Binder design against a Rhodoferax DUF2283 domain-containing protein

Target, a DUF2283 domain-containing protein from Rhodoferax sp.: MNIAYDKATDSLYIHLGDCASVASDEVTDGVVLDFDASGTLVGLDVQQAGQRVDVNNLAVQSNYAEQDDILHLRMSDKPITREVSRDWNTHIGYAADGTIVEIVLLDAKRMHRSRMVSGSHHA

Starting minibinder: QRRRERREAIIRRYLRQFSGLPSYLQRIIFRLIIRLRESKDGDEEEFEKAHEQLDKILSSYYDDDFVEEFFEEVVEQ

All structures and binding effects here are computational predictions, and none has been measured.

Design 1. R27Y+R31Y+I57A changes the starting binder, the first parent sequence, which has no reliable placement on the target and so no assignable contacts. The variant's predicted bond with the target is weaker than the parent's. Trading helix 2 arginines for aromatic rings while trimming Ile57 in helix 3 leaves the placement unresolved, so contacts cannot explain the loss.

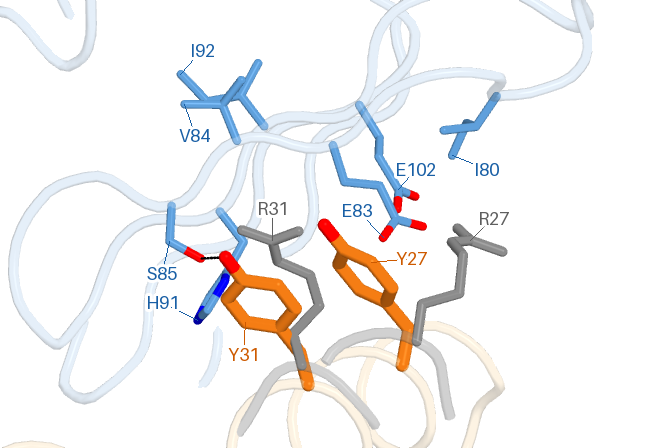
R31Y and R27Y with target Glu83, His91 and Glu102; old side chains are gray, new ones orange and target residues blue. Only one of the repeated predictions is pictured each time, with dashes for its possible hydrogen bonds; the discussion ignores those that don't recur across predictions.

Design 2. E52R+Q53E reverses one charge in the binder's helix 3 and adds an acid beside it. Neither old residue has a known partner. If these swaps are made, binding is likely to be poorer. The complex remains uncertain, and either swap could be responsible.

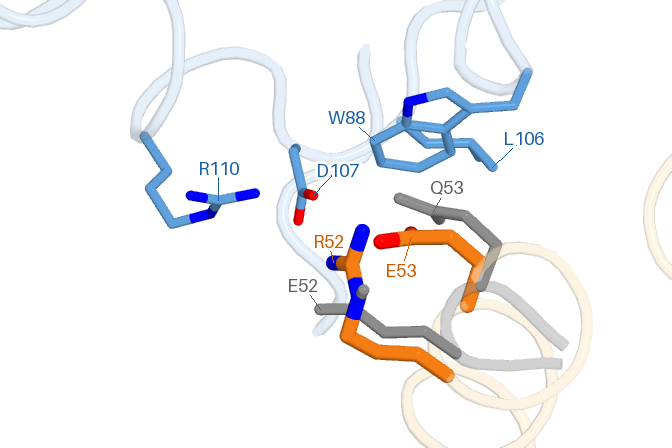
Q53E and E52R with target Trp88, Leu106, Asp107 and Arg110.

Design 3. L25E+E52D+Q53Y puts an acid in the binder's helix 2, shortens Glu52 and makes position 53 aromatic. If you make these swaps, predicted binding goes down. Losing a leucine could disturb hydrophobic packing, but there is no dependable model to show it.

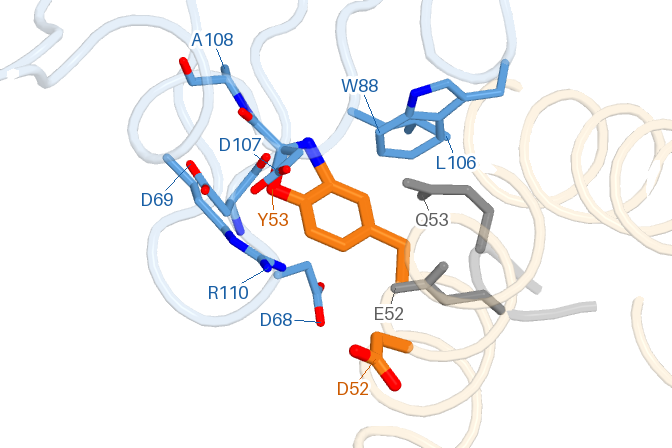
Q53Y and E52D with target Trp88, Leu106 and Asp107.

Design 4. Adding Q53A+Y61H, which shrinks two helix 3 side chains of the binder, should make binding no different. The pair seems tolerated, although it does not settle where the binder sits.

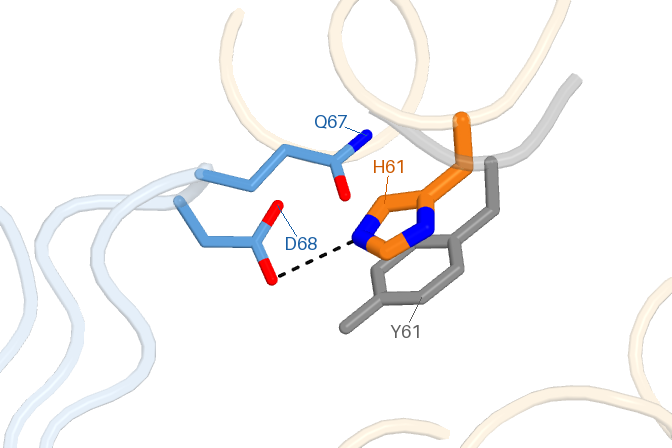
Y61H with target Gln67 and Asp68.

Design 5. Y24L+I28E+Q53Y+Y61N alters both helix 2 and helix 3 of the binder. In this variant, the modelled bond with the target is weaker than in the parent sequence. Charging the hydrophobic position 28 may be costly, but no trustworthy contacts separate that from the other swaps.

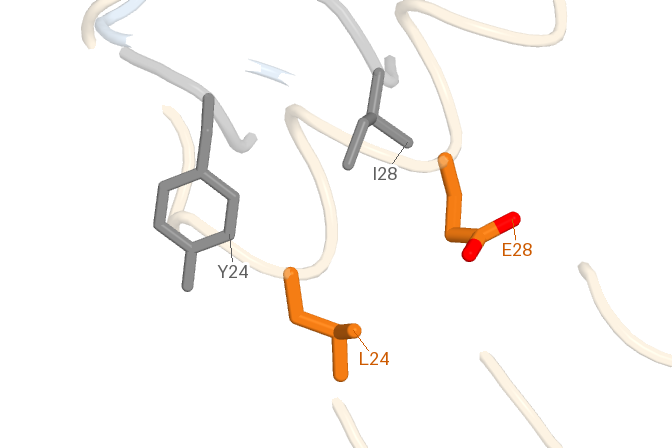
Y24L and I28E, with the old binder laid onto the new pose and no target residue close enough to draw.

Design 6. R31E+Y61W reverses a charge on the binder's helix 2 and enlarges the ring at position 61. With these swaps, binding is likely to be comparable. Docking is still ambiguous, so this says little about what either position prefers.

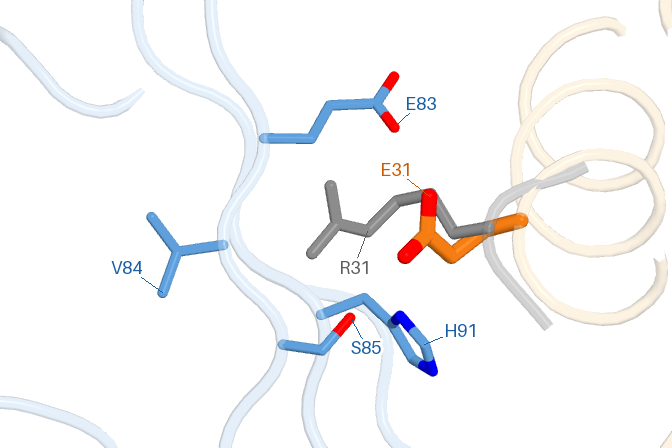
R31E with target Glu83, Ser85 and His91.

Design 7. I28S+E52T+Q53Y gives the binder small hydroxyl-bearing side chains at 28 and 52 and a ring at 53. If you make these swaps, computed binding goes down. Again no clear interface emerges. Every design containing Q53Y has fared worse so far, though none tests it alone.

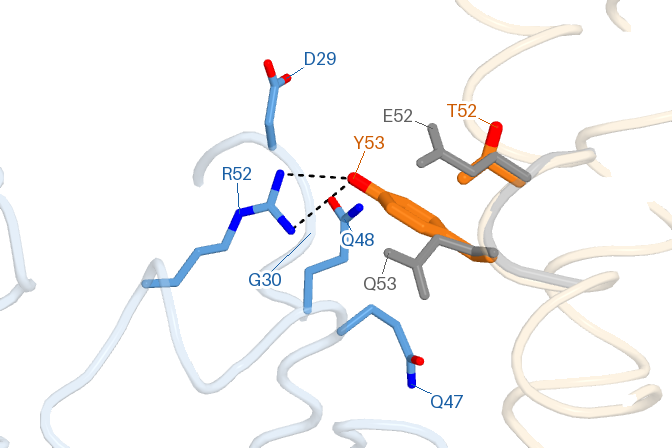
Q53Y and E52T with target Asp29, Gln47 and Arg52, the old binder laid onto the new pose.

Design 8. L25I+L32Q+K56Q+Y61L replaces two leucines in the binder's helix 2, and a lysine and a tyrosine in helix 3. Adding these swaps should leave binding about the same. No credible arrangement appears, and opposing effects could be cancelling.

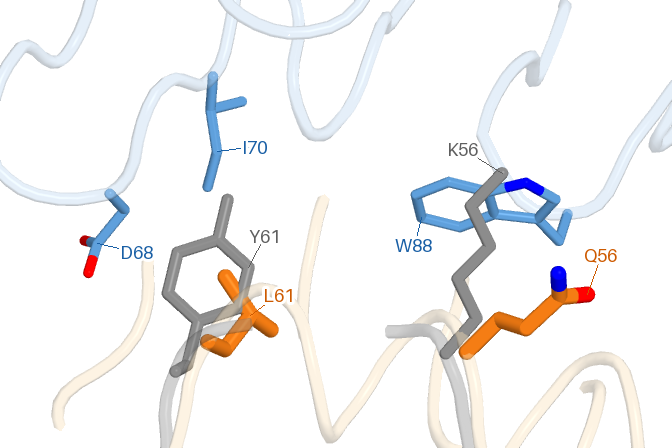
Y61L and K56Q with target Asp68, Ile70 and Trp88, the old binder laid onto the new pose.

Design 9. L32Y+Q53E adds bulk to the binder's helix 2 and negative charge to helix 3. The variant's predicted bond with the target is weaker than the parent's. Design 2 also carries Q53E, which hints that an acid is unwelcome here, but no firm contacts support a mechanism.

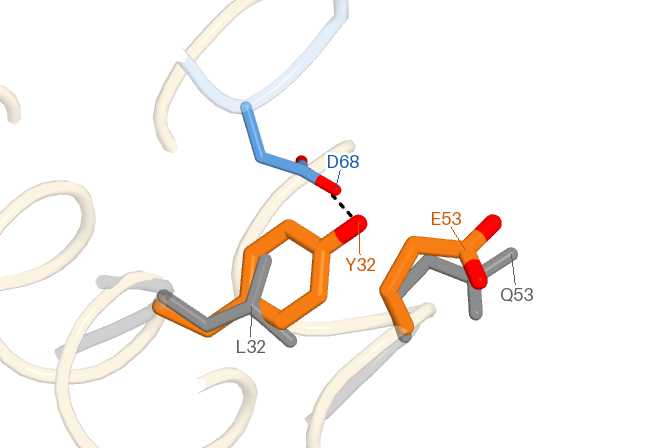
Q53E and L32Y with target Asp68, the old binder laid onto the new pose.

Design 10. R31A+R35T+K49G+Y61H strips long, positive side chains from the binder's helices 2 and 3 and shrinks Tyr61. If these swaps are made, binding is likely to be comparable. Removing this much charge does not by itself define a binding site.

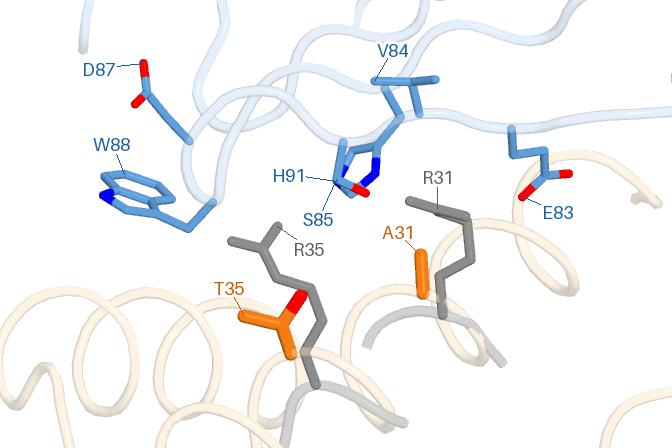
R31A and R35T with target Glu83, Ser85, Asp87 and Trp88.

Design 11. I28V+D63S shortens the binder's Ile28 by one carbon and removes an acid from the loop after helix 3. If you make these swaps, predicted binding stays put. The binder's position remains in doubt, and the parent sequence is still the starting one.

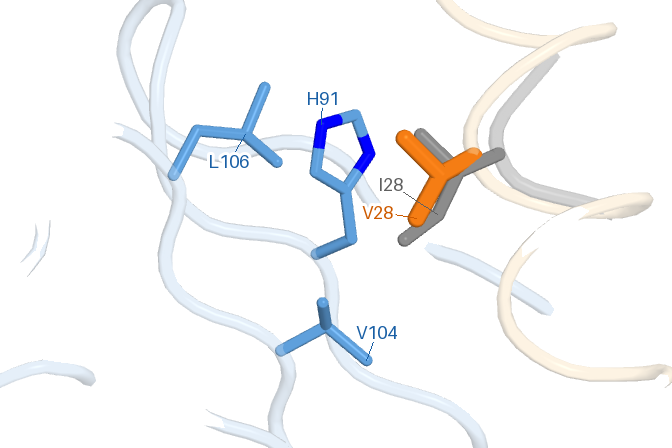
I28V with target His91, Val104 and Leu106.

Design 12. I28V+R31A+K49G+Y61H combines swaps from designs 10 and 11, at binder positions with no established partners. Adding them should make binding tighter, and this becomes the parent sequence. A well-defined complex now appears. Binder Val28 rests on the target's strand residues His91, Val104 and Leu106, while Ala31 grazes target Ser85 and His91. Binder His61 packs against and hydrogen-bonds to target Asp68, and Gly49 makes no lasting contact. Smaller side chains may let helix 2 lie closer to the strands. Each swap has already appeared in a design with no predicted gain, so the combination seems to matter.

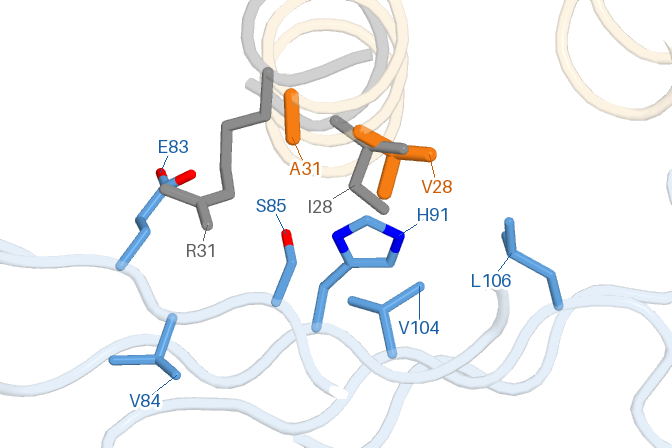
R31A and I28V with target Ser85, His91, Val104 and Leu106.

Design 13. Y24R+L32I+R35M+Q53M changes binder Tyr24, which lies against target His72 and Val104, and Leu32, which brushes target Trp88 and Leu106. Binder Arg35 contacts target Ser85 and hydrogen-bonds to the Asp87 backbone. Binder Gln53 packs against target Trp88 and Leu106 and hydrogen-bonds to Asp107. The variant's predicted bond with the target is far weaker than the parent's. The defined placement is lost, plausibly because aromatic packing and polar contacts disappear together.

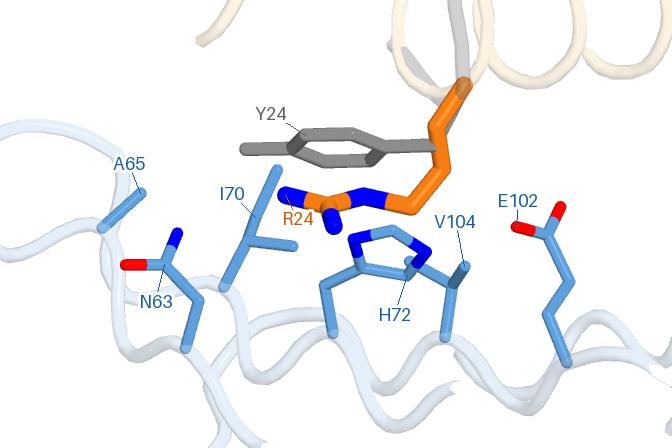
Y24R with target His72, Glu102 and Val104, the variant laid onto the earlier design's pose.

Design 14. Y24A+V28A+Q53E replaces binder Tyr24 and Val28, which between them cover target His72, His91, Val104 and Leu106, along with Gln53 beside target Asp107. If these swaps are made, binding is likely to be much poorer. The model no longer places the binder reliably. Alanines probably leave the hydrophobic patch underfilled, and Glu53 may repel the target's aspartate, consistent with designs 2 and 9.

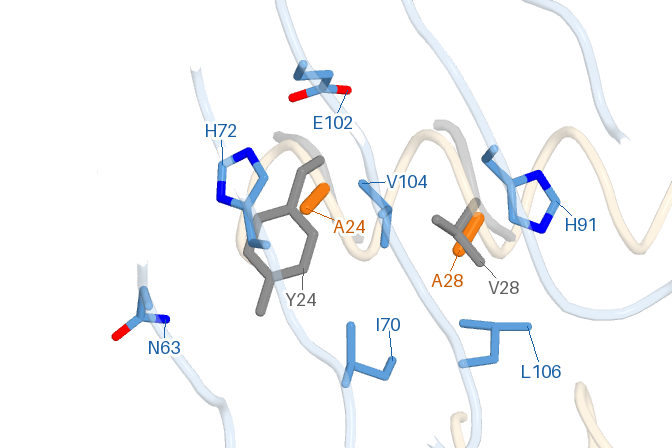
Y24A and V28A with target His72, His91, Val104 and Leu106, the variant laid onto the earlier design's pose.

Design 15. Y24T+V28Q+I57V+S60Y changes the same helix 2 pair, plus binder Ile57, which leans on target Ile70, and Ser60, which skims target Gln67 and Asp68. If you make these swaps, predicted binding drops sharply. Docking becomes uncertain again. Polar side chains probably suit the patch around target Val104 poorly, although the shorter Val57 or bulky Tyr60 could also contribute.

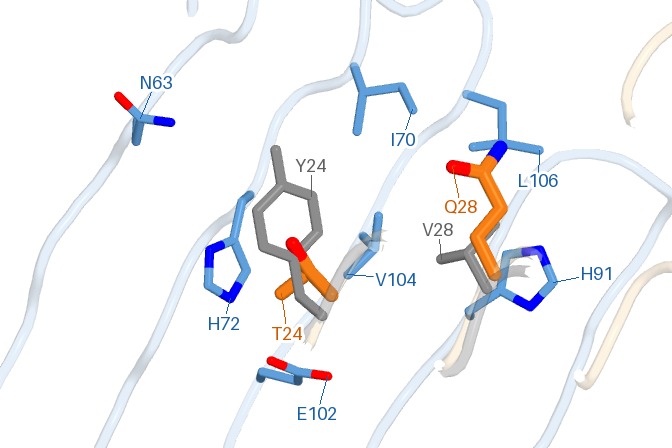
Y24T and V28Q with target His72, His91, Val104 and Leu106, the variant laid onto the earlier design's pose.

Design 16. E46Q+S60N places amides in the binder's helix 3, where Glu46 has no consistent partner and Ser60 only just reaches target Gln67 and Asp68. Adding these swaps should make binding much tighter, and they are carried forward. Binder Gln46 hydrogen-bonds to target Asp87 and the Trp88 backbone. Binder Asn60 packs against target Gln67 and hydrogen-bonds to it through backbone atoms, and also to Asp68. Elsewhere, binder Leu32 settles onto target Trp88 and Leu106, and Arg35 shifts its backbone partner from target Asp87 to Ser85. Amides can donate hydrogen bonds to acids without repelling them, which may explain the gain, though the two swaps are not tested separately.

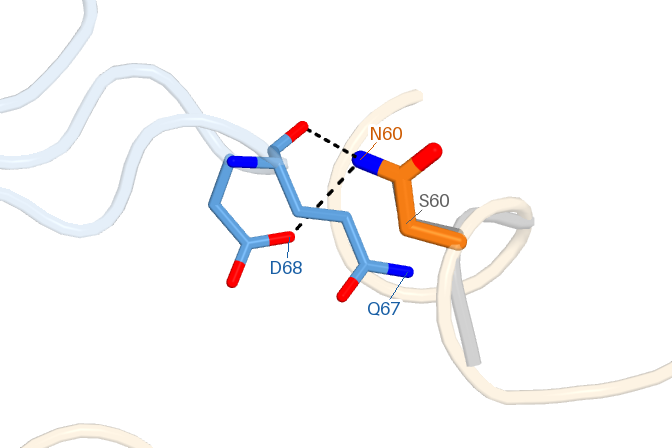
S60N with target Gln67 and Asp68.

Design 17. R27F+R35N+Q53V replaces binder Arg27, which forms a salt bridge with target Glu102 and packs against Glu83, despite the like charge of target Arg74 nearby. Binder Arg35 hydrogen-bonds to target Ser85 and lies across Asp87 and Trp88, while Gln53 contacts target Trp88, Leu106 and Asp107. The variant's modelled bond with the target is far weaker than the parent's. No convincing complex remains. Losing the salt bridge is a plausible cause, consistent with design 1, but the other swaps may share the blame.

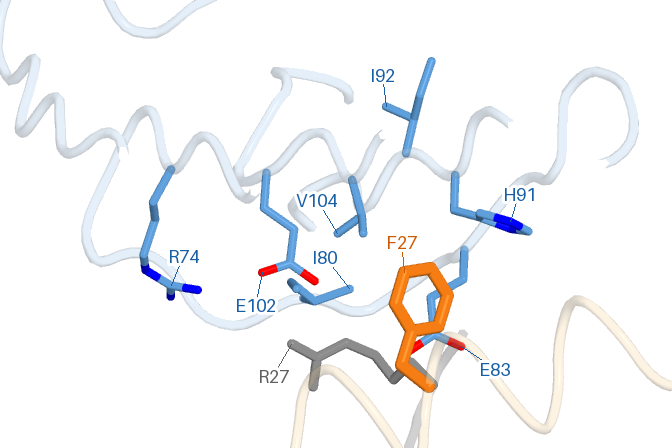
R27F with target Arg74, Ile80, Glu83 and Glu102.

Design 18. Q1S+R35I+Q53A changes the binder's first residue, which has no regular partner, along with Arg35 and Gln53, which both contact target Trp88 and other residues as above. If these swaps are made, binding is likely to be better, and this is the new parent sequence. Binder Ser1 stays unengaged, Ile35 lightly touches target Ser85, Asp87, Trp88 and His91, and Ala53 keeps only the packing on Trp88. Binder Gln46 now also packs against target Asp87. The contacts do not clearly explain the gain, but Arg35's hydrogen bonds appear dispensable. Alanine's preference for helices may help.

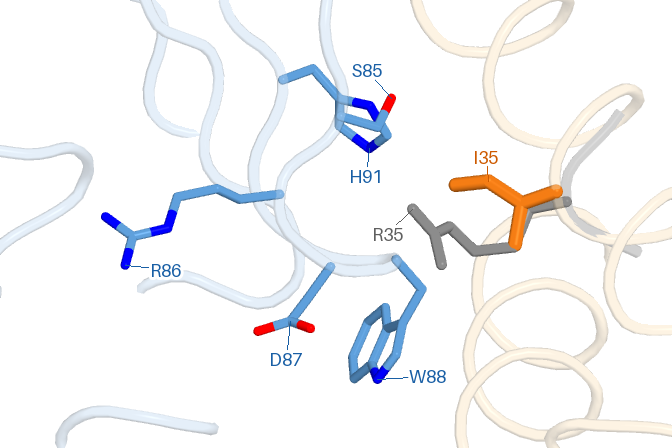
R35I with target Ser85, Asp87, Trp88 and His91.

Design 19. R4K+S23P+E45G changes binder Arg4 in helix 1 and Ser23 in helix 2, neither in sustained contact with the target, and Glu45 in helix 3, which grazes target Trp88. If you make these swaps, predicted binding stays put, so the parent sequence is retained. Binder Lys4 and Pro23 remain unengaged and Gly45 is just as marginal, probably because these positions lie outside the core of the interface.

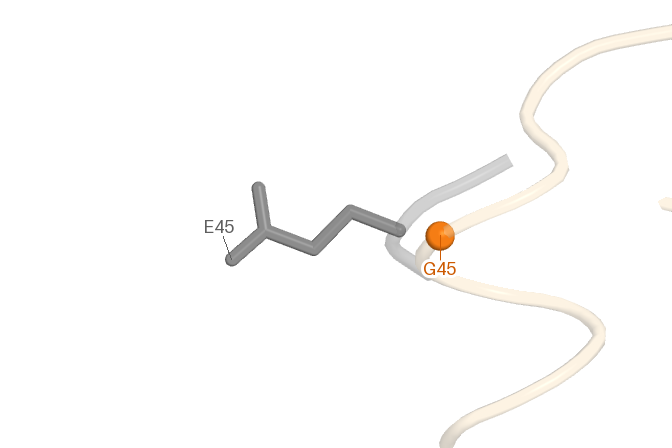
E45G, with no target residue close enough to draw.

Design 18 is the best overall, with far better predicted binding than the start and a confidently modelled interface. It carries Q1S+I28V+R31A+R35I+E46Q+K49G+Q53A+S60N+Y61H.

Final sequence: SRRRERREAIIRRYLRQFSGLPSYLQRVIFALIIILRESKDGDEEQFEGAHEALDKILSNHYDDDFVEEFFEEVVEQ

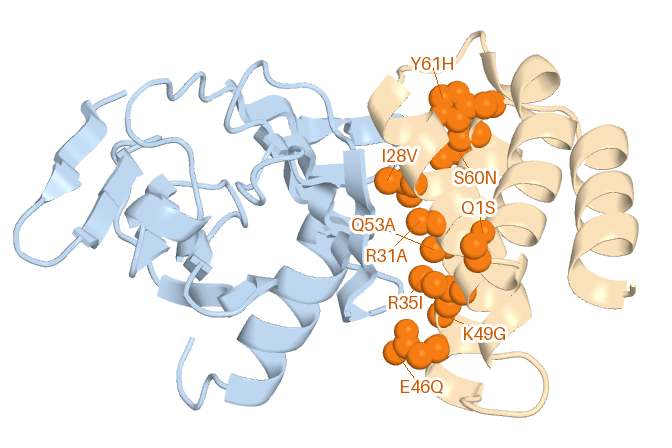
The final complex, with the target pale blue, the binder pale orange and side chains that differ from the start as orange spheres.

The predictions favor a binder that covers the target's strands with aromatic and aliphatic side chains. Binder Tyr24 sits on target His72 and Val104, binder Val28 and Leu32 share the patch formed by target His91, Val104 and Leu106, and binder Ile57 meets target Ile70. Small residues are suitable at binder positions 31 and 53, with Ala53 against target Trp88.

Around this core, the models favor partners for the target's acids. Binder Arg27 and Lys56 form salt bridges with target Glu102 and Asp107, respectively. Binder Gln46 hydrogen-bonds to target Asp87 and the Trp88 backbone, while binder Asn60 engages target Gln67 and, along with His61, Asp68.

The predictions argue against replacing binder Tyr24, putting alanine or a polar residue at 28, exchanging Arg27 for an aromatic residue, or placing glutamate or tyrosine at 53. Every swap was tested alongside others, so these preferences for individual positions remain inferences.